A leucine on a strand near the C-terminus of a fungal carbonic anhydrase marked the site studied here, where a nanobody met a surface of hydrophobic side chains and exposed backbone. All structures and outcomes were computed, not measured, with each effect judged by comparing predicted interfaces.

Target sequence: MAKALQASRAGTVVISCSDPRLNPYQVLGIDPNLRATMVRNAGGRVNEDVIKTLTVLQTIASPGTIAVMHHTDCGLTHVHDDDVKKALIKIAPEKEEAISSMKFGEIKNSVREDLELLRASPYINKDTQIVGLKYDINTGELSVVEERKSEL

Starting nanobody: QVQLVESGGGLVQAGGSLRLSCAASGFTSGTSTTHWYRQAPGKEREWVAAIQSSNGATHYADSVKGRFTISRDNAKNTVYLQMNSLKPEDTAVYYCNVIYIGGNGNLYVYWGQGTQVTVSS

This is the structural model for those sequences.
Amino acid sequence: MAKALQASRAGTVVISCSDPRLNPYQVLGIDPNLRATMVRNAGGRVNEDVIKTLTVLQTIASPGTIAVMHHTDCGLTHVHDDDVKKALIKIAPEKEEAISSMKFGEIKNSVREDLELLRASPYINKDTQIVGLKYDINTGELSVVEERKSEL
Amino acid sequence: QVQLVESGGGLVQAGGSLRLSCAASGFTSGTSTTHWYRQAPGKEREWVAAIQSSNGATHYADSVKGRFTISRDNAKNTVYLQMNSLKPEDTAVYYCNVIYIGGNGNLYVYWGQGTQVTVSS
Repeated sequence: MAKALQASRAGTVVISCSDPRLNPYQVLGIDPNLRATMVRNAGGRVNEDVIKTLTVLQTIASPGTIAVMHHTDCGLTHVHDDDVKKALIKIAPEKEEAISSMKFGEIKNSVREDLELLRASPYINKDTQIVGLKYDINTGELSVVEERKSEL
Repeated sequence: QVQLVESGGGLVQAGGSLRLSCAASGFTSGTSTTHWYRQAPGKEREWVAAIQSSNGATHYADSVKGRFTISRDNAKNTVYLQMNSLKPEDTAVYYCNVIYIGGNGNLYVYWGQGTQVTVSS
């Protein structure tokens, strides 16, 4: 419904970790009437699926800001590919060859890497503001991650 | 345009108190999270405390818990940092930082210019 989509249009899309201890609305202090769109995955990382989701959101909502928020002590960032593959092989042993070739990626705390991926993508609107945030889940510190400057 | 002005710094003896203010202008509607940071000469900036406008939630660095209290006066659009039992280690320039989500739903980041706090032994 076009009016509902326009009325529900969030100014900010937040990419954050699926950790259930994290409530991005509370972390950002978002007014219930000014809802942001939440895109969540393991580690809050920018990957191909996130970029695909962002292109759909750009079509229907035209967000003004994309925020990448990583938080400290994320349990999902401590899971290694081998652990995931072992568990999958127990579930689907007949798929062992396909599972062995899967990549889950080591999840590192690098908001800057994800910001660079967004800015390099030809599919992300160049006039959209891109912001990196780091949240310390133990202290409540929320900070802006600044991009590297090429000149000093 | 939004501006943040810190005030209330000064020279105080150890064990004394100061109250810092972060006055915001140019805000209309929306929600914000205000942080206090501090930076001593030759050291990296250190986070001190935070308050959210939407629910009043507060958070503190371990180094200041029990001594500092952050609060907000919505009518004045001002955030305060009450600093009690001050130590020489608290000597720094104190900056307020606001992460603001405006009425259009966009996220903005603002910094104040800083106010000096000096604690003498």

Residues were numbered sequentially along each chain, not by an antibody scheme. That leucine, target L142, lay against binder H35 and I99, while binder W47 and H59 covered target T139 to E141. The binder's CDR3 reached across to target I30, T12, T65, V131 and V144. Each design added substitutions to the baseline, the best binder up to that point.

## Design 1: CDR2 and early CDR3

Predicted binding after S54R+A57I+Y100H+G102N remained comparable. Binder S54 had only grazed target G29, whereas R54 formed a salt bridge with target D31, and I57 reached target Q26 where alanine had made no lasting contact. Binder position 100 stayed off the target, and 102 still only brushed target L34. The new contacts brought no net gain, perhaps because peripheral interactions compete with water. The baseline was kept.

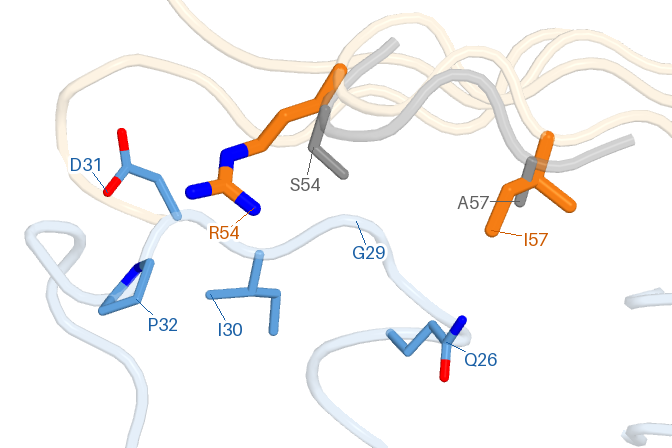
S54R and A57I near target Q26, G29 and D31, with old side chains gray, new ones orange and target residues blue. The close-ups each come from a single predicted structure, whose polar contacts are dashed; the text follows the consensus of the predictions, so the two can differ.

## Design 2: Q52 and the CDR3 tip

Q52Y+G103L+N104S+L107G seemed to hurt predicted binding severely. No reliable pose emerged, so only the old contacts offered clues. Binder Q52, G103 and N104 had hardly engaged the target, but L107 had rested on target V131. Glycine removed that hydrophobic side chain and probably loosened the loop, a plausible cause, though it was not tested alone.

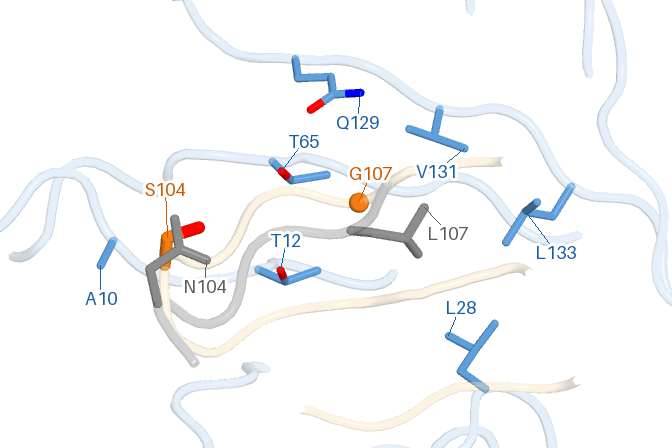
L107G and N104S with target T12, T65, V131 and L133.

## Design 3: CDR3 positions 102 to 105

G102Q+G103I+N104R+G105W appeared to impair modelled binding greatly. The binder could not be placed with confidence. Its G105 had hydrogen-bonded through the backbone to target T12, while the other replaced residues had skimmed target L34 and G11. Glycine permits turns that other residues resist, so replacing all these glycines with bulkier residues may have distorted the loop.

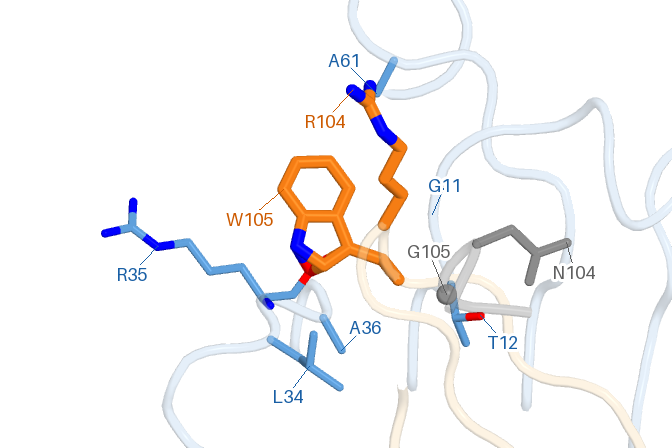
G105W and N104R with target G11, T12, L34 and R35.

## Design 4: T33 and late CDR3

Variant T33V+N104F+L107I+V109P was predicted to be strongly affinity-enhancing. Binder L107 had leaned on target V131; I107 also reached target T65 and L133 and made a backbone hydrogen bond to Q129. Binder V33 settled against target L142, where threonine had only grazed V27. Binder P109 preserved the contact with target V144, and F104 lightly touched A10 and G11.

Elsewhere, binder T31 gained a hydrogen bond to the target L28 backbone, and I99 reached S143. Binder G105 lost its backbone-to-backbone bond with target T12 but gained a bond to T65. Valine suited a nonpolar neighbor, and isoleucine and proline, which restrict the backbone, may have steadied CDR3. The credit belonged to the set, and all four substitutions entered the baseline.

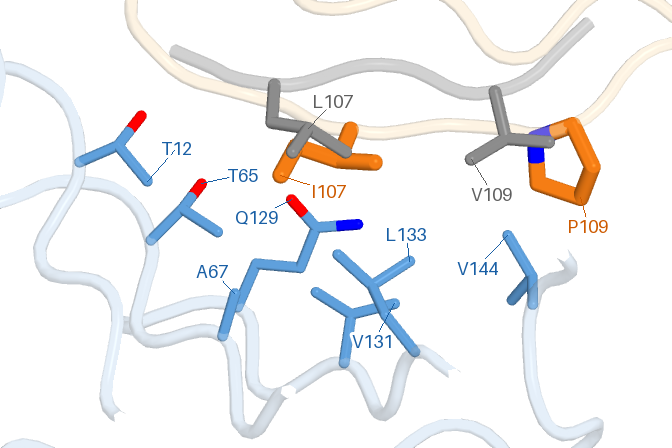
L107I and V109P with target T65, Q129, V131, L133 and V144.

## Design 5: CDR2 and positions 105 and 107

Predicted binding after A50L+S54I+G105D+I107F deteriorated. Binder L50 pressed more closely on target G140, and I54 touched G29 and D31 but lost the serine's hydrogen bond to the G29 backbone. Binder F107 spread onto target T12, L28 and A67, and N106 gained bonds to T12 and Q129.

However, binder D105 lost the glycine's bonds to target T12 and T65, and the links from binder T31 to target L28 and from V33 to L142 disappeared. A carboxylate may have been poorly suited beside the hydrophobic surface here. Broader packing did not mean a better design, and the baseline stood.

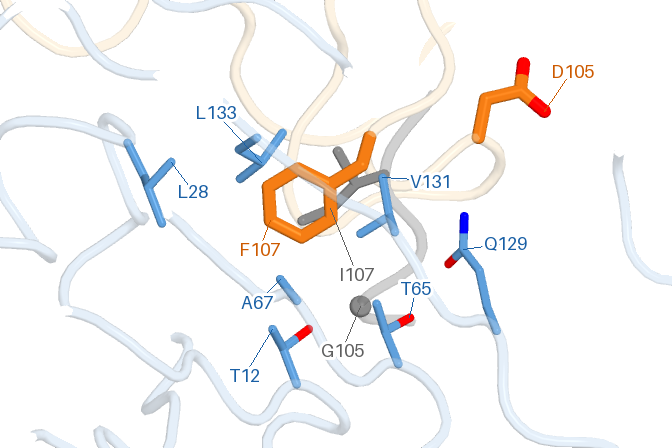
I107F and G105D with target T12, L28, T65, A67 and V131.

## Design 6: positions 52, 105 and 106

Q52R+G105L+N106R seemed to help predicted binding. Binder L105 traded the glycine's backbone hydrogen bonds for a patch formed by target G11, T12, I30, L34, R35 and A36, suggesting that there had been room for a nonpolar side chain. Binder R52 kept the glutamine's bond to the target V27 backbone and added one to G140, while giving up contact with G29. Arginine's long reach and several donor groups suit such bridging.

Binder R106, like the asparagine, touched the target only lightly. Binder H59 gained a bond to the target T139 backbone, and F104 settled onto A10. All three substitutions were carried forward, their separate contributions unresolved.

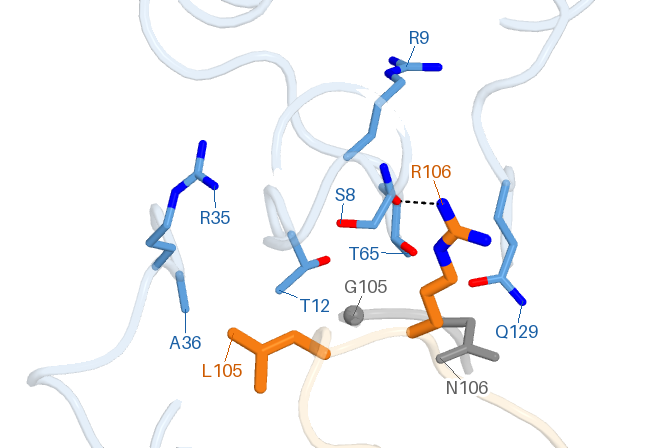
G105L and N106R with target R9, T12, R35, A36 and T65.

## Design 7: V33 and CDR3

V33T+L105I+R106P+P109T appeared to impair computed binding severely. No dependable complex was obtained. Binder L105 had filled the patch around target I30 and L34, P109 had met V144, and V33 and R106 had made only glancing contacts. Branching close to the backbone at 105, together with adding one proline and removing another, may have reshaped CDR3.

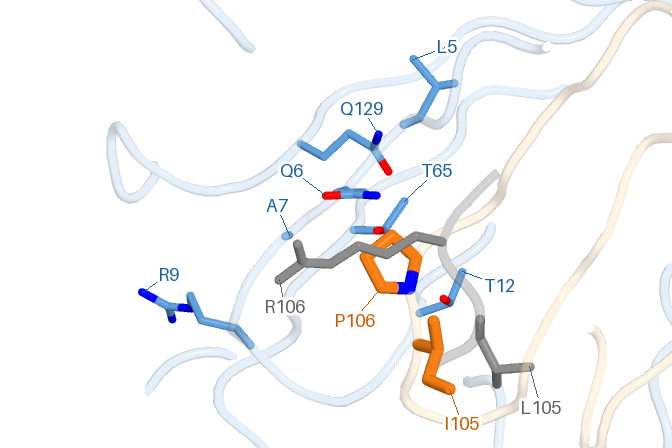
L105I and R106P with target R9, T12, T65 and Q129.

## Design 8: I99 and the outer CDR3

Variant I99T+F104Y+R106Y+Y108I was predicted to be strongly affinity-lowering. Its pose was uncertain. Binder I99 had lain along target L142, S143 and V144, and threonine put a smaller, polar group at that largely hydrophobic spot. Binder F104 had contacted target A10 and G11, whereas R106 and Y108 had been marginal. The change at 99 was a reasonable but unproven suspect.

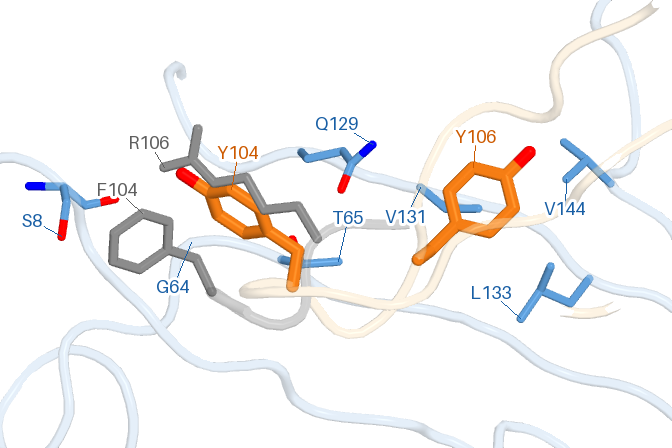
F104Y and R106Y, laid onto the earlier design's pose, with target S8, G64, T65 and Q129.

## Design 9: positions 99, 107 and 108

Predicted binding after I99V+I107F+Y108L deteriorated sharply. Again no pose could be trusted. Valine shortened the side chain facing target L142 to V144, phenylalanine enlarged the one facing V131 and L133, and Y108 had merely brushed Q129. All the replacements were hydrophobic, which suggested that shape mattered too. I107F had also been part of the setback in design 5, though never in isolation.

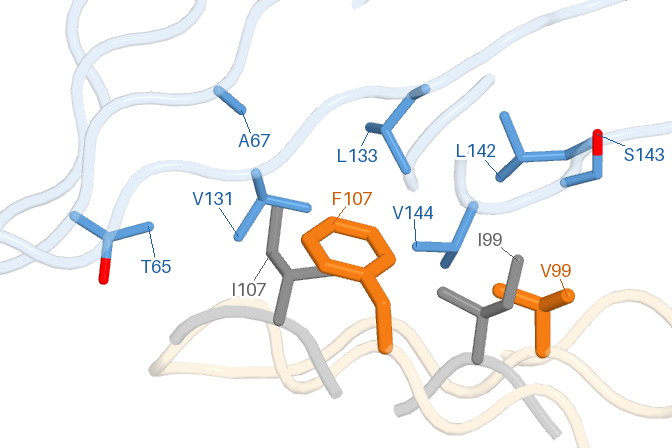
I107F and I99V with target V131, L133, L142 and V144.

## Design 10: all three CDRs

V33I+R52K+I99L+I101S seemed to hurt predicted binding badly. The complex had no convincing arrangement. Lysine kept the charge of binder R52 but lacked the broad guanidinium group that could span the target V27 and G140 backbones. Serine removed the nonpolar bulk that binder I101 had set against target I30. V33I and I99L both changed shape near target L142, leaving several possible causes.

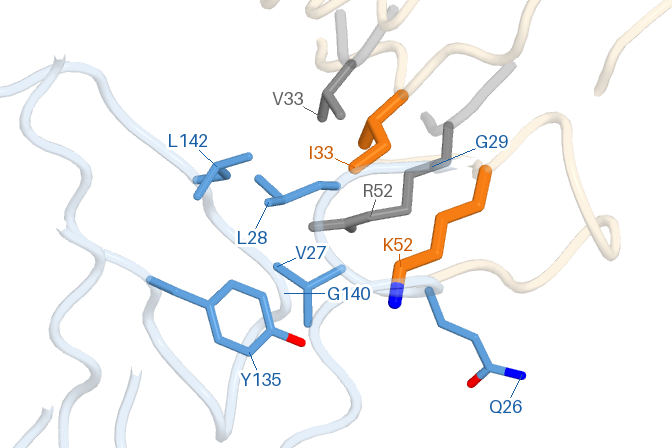
R52K and V33I with target V27, G140 and L142.

## Design 11: CDR2 and L105

R52K+S54L+L105I appeared to impair modelled binding. Binder K52 lay against target V27 without the arginine's hydrogen bonds, and L54 met I30 and D31 instead of G29. Binder I105 no longer held the patch that leucine had filled.

The pose shifted. Binder I101 gained target L28 and R106 gained Q129, but T31 lost its bond to L28, and F104 lost both its packing on A10 and its backbone bond with G11. Seemingly conservative replacements had failed to reproduce the contacts of R52 and L105.

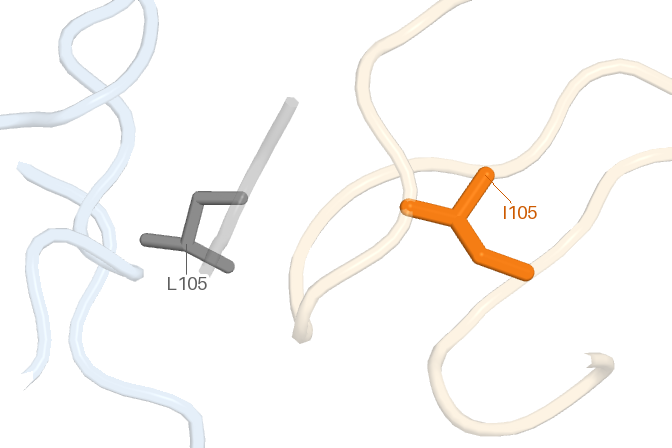
L105I, with the old binder laid onto the new pose and no target residue close enough to be drawn.

## Design 12: CDR1 and the ends of CDR3

Variant T31S+H35F+I99R+P109L was computed to be strongly affinity-lowering. No credible pose was found. Phenylalanine could not supply the side-chain hydrogen bond from binder H35 to the target L142 backbone, and arginine placed a charge where I99 had met L142 and V144. Either could have been costly. The set also altered binder T31, bonded to target L28 and G29, and P109, which had touched V144.

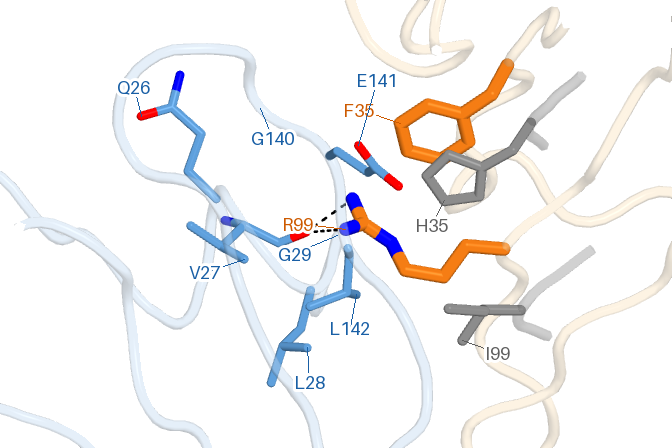
I99R and H35F with target V27, G140, E141 and L142.

## Design 13: positions 99, 101 and 108

Predicted binding after I99M+I101T+Y108D deteriorated. Binder M99 kept the isoleucine's contacts and added target L133, while T101 left I30 to touch L28 and bond to its backbone. Binder D108, replacing a tyrosine that had grazed target Q129, sat near E147, where like charges probably repelled.

The binder moved, gaining contacts from L105 to target T65 and from R106 to Q129. As in design 11, binder T31 lost target L28, and F104 lost A10 and G11.

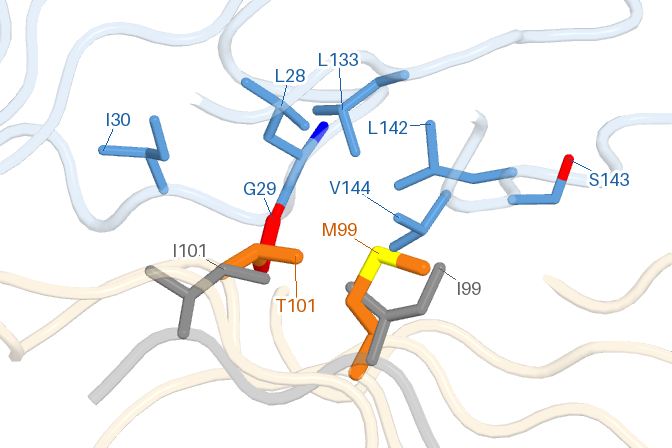
I99M and I101T with target L28, I30, L133, L142 and V144.

## Design 14: T31 and CDR3

T31F+I99L+F104N+R106N seemed to hurt predicted binding greatly. Binder F31 lacked the threonine's hydroxyl and lost the bonds to the target L28 and G29 backbones. Binder L99 reached target L133 and kept L142 but gave up S143 and V144, and N104 only skimmed G11.

Binder N106 bonded to target T65 and L105 to T12, yet L105 lost its packing against T12 and I30, and I101 also left I30. The new hydrogen bonds apparently could not offset these widespread losses.

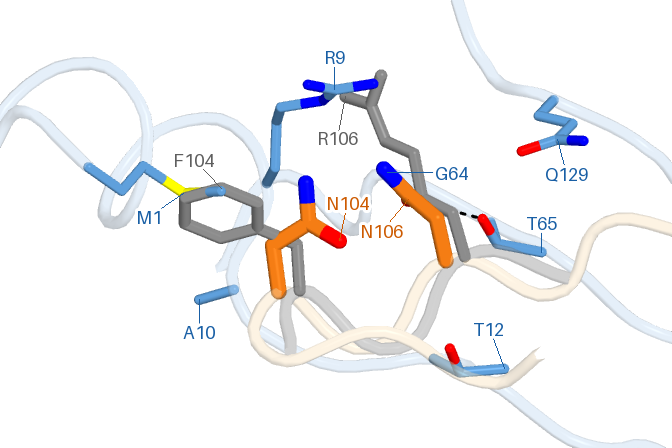
R106N and F104N with target R9, A10, T12 and T65.

## Design 15: positions 35, 99 and 106

H35Y+I99T+R106H appeared to impair predicted binding severely. The binder's placement was unresolved. Tyrosine can hydrogen-bond, but it was probably too long to mimic binder H35 against target E141 and L142. Threonine again reduced the hydrophobic surface at 99, while R106 had had little contact to lose.

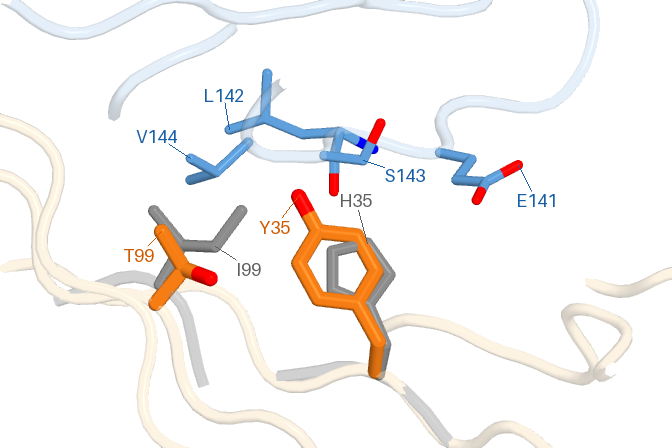
H35Y and I99T, laid onto the earlier design's pose, with target E141, L142, S143 and V144.

## The resulting nanobody

Design 6 was the best overall, with a confidently modelled interface and far better predicted binding than the start. It carried T33V+Q52R+N104F+G105L+N106R+L107I+V109P.

Final sequence: QVQLVESGGGLVQAGGSLRLSCAASGFTSGTSVTHWYRQAPGKEREWVAAIRSSNGATHYADSVKGRFTISRDNAKNTVYLQMNSLKPEDTAVYYCNVIYIGGFLRIYPYWGQGTQVTVSS

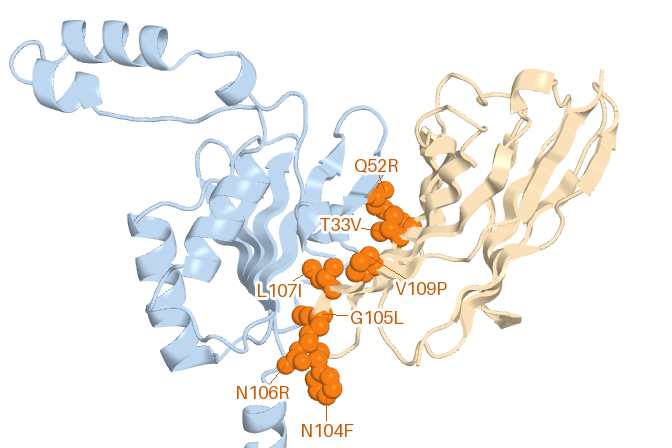
The final complex, with the target pale blue, the binder pale orange and side chains that differ from the start as orange spheres.

## What the target wanted

The predictions favored well-fitted nonpolar side chains in the binder's CDR3: I99 and P109 along target L142 to V144, I101 on I30, F104 on A10, L105 in the patch around T12, I30 and L34, and I107 on V131 and L133. They also favored polar groups that met exposed target backbone: binder T31 to L28 and G29, H35 to L142, R52 to V27 and G140, and H59 to T139. Framework Y37 and W47 supported this face at target E141.

The predictions disfavored designs that replaced binder H35 or I99, put lysine at 52, used isoleucine, aspartate or tryptophan at 105, put glycine or phenylalanine at 107, or brought an acid near target E147. Because substitutions always came in groups, these were warnings rather than isolated effects. Overall, the predictions favored preserving the backbone hydrogen bonds and the hydrophobic fit together over adding contacts at the rim.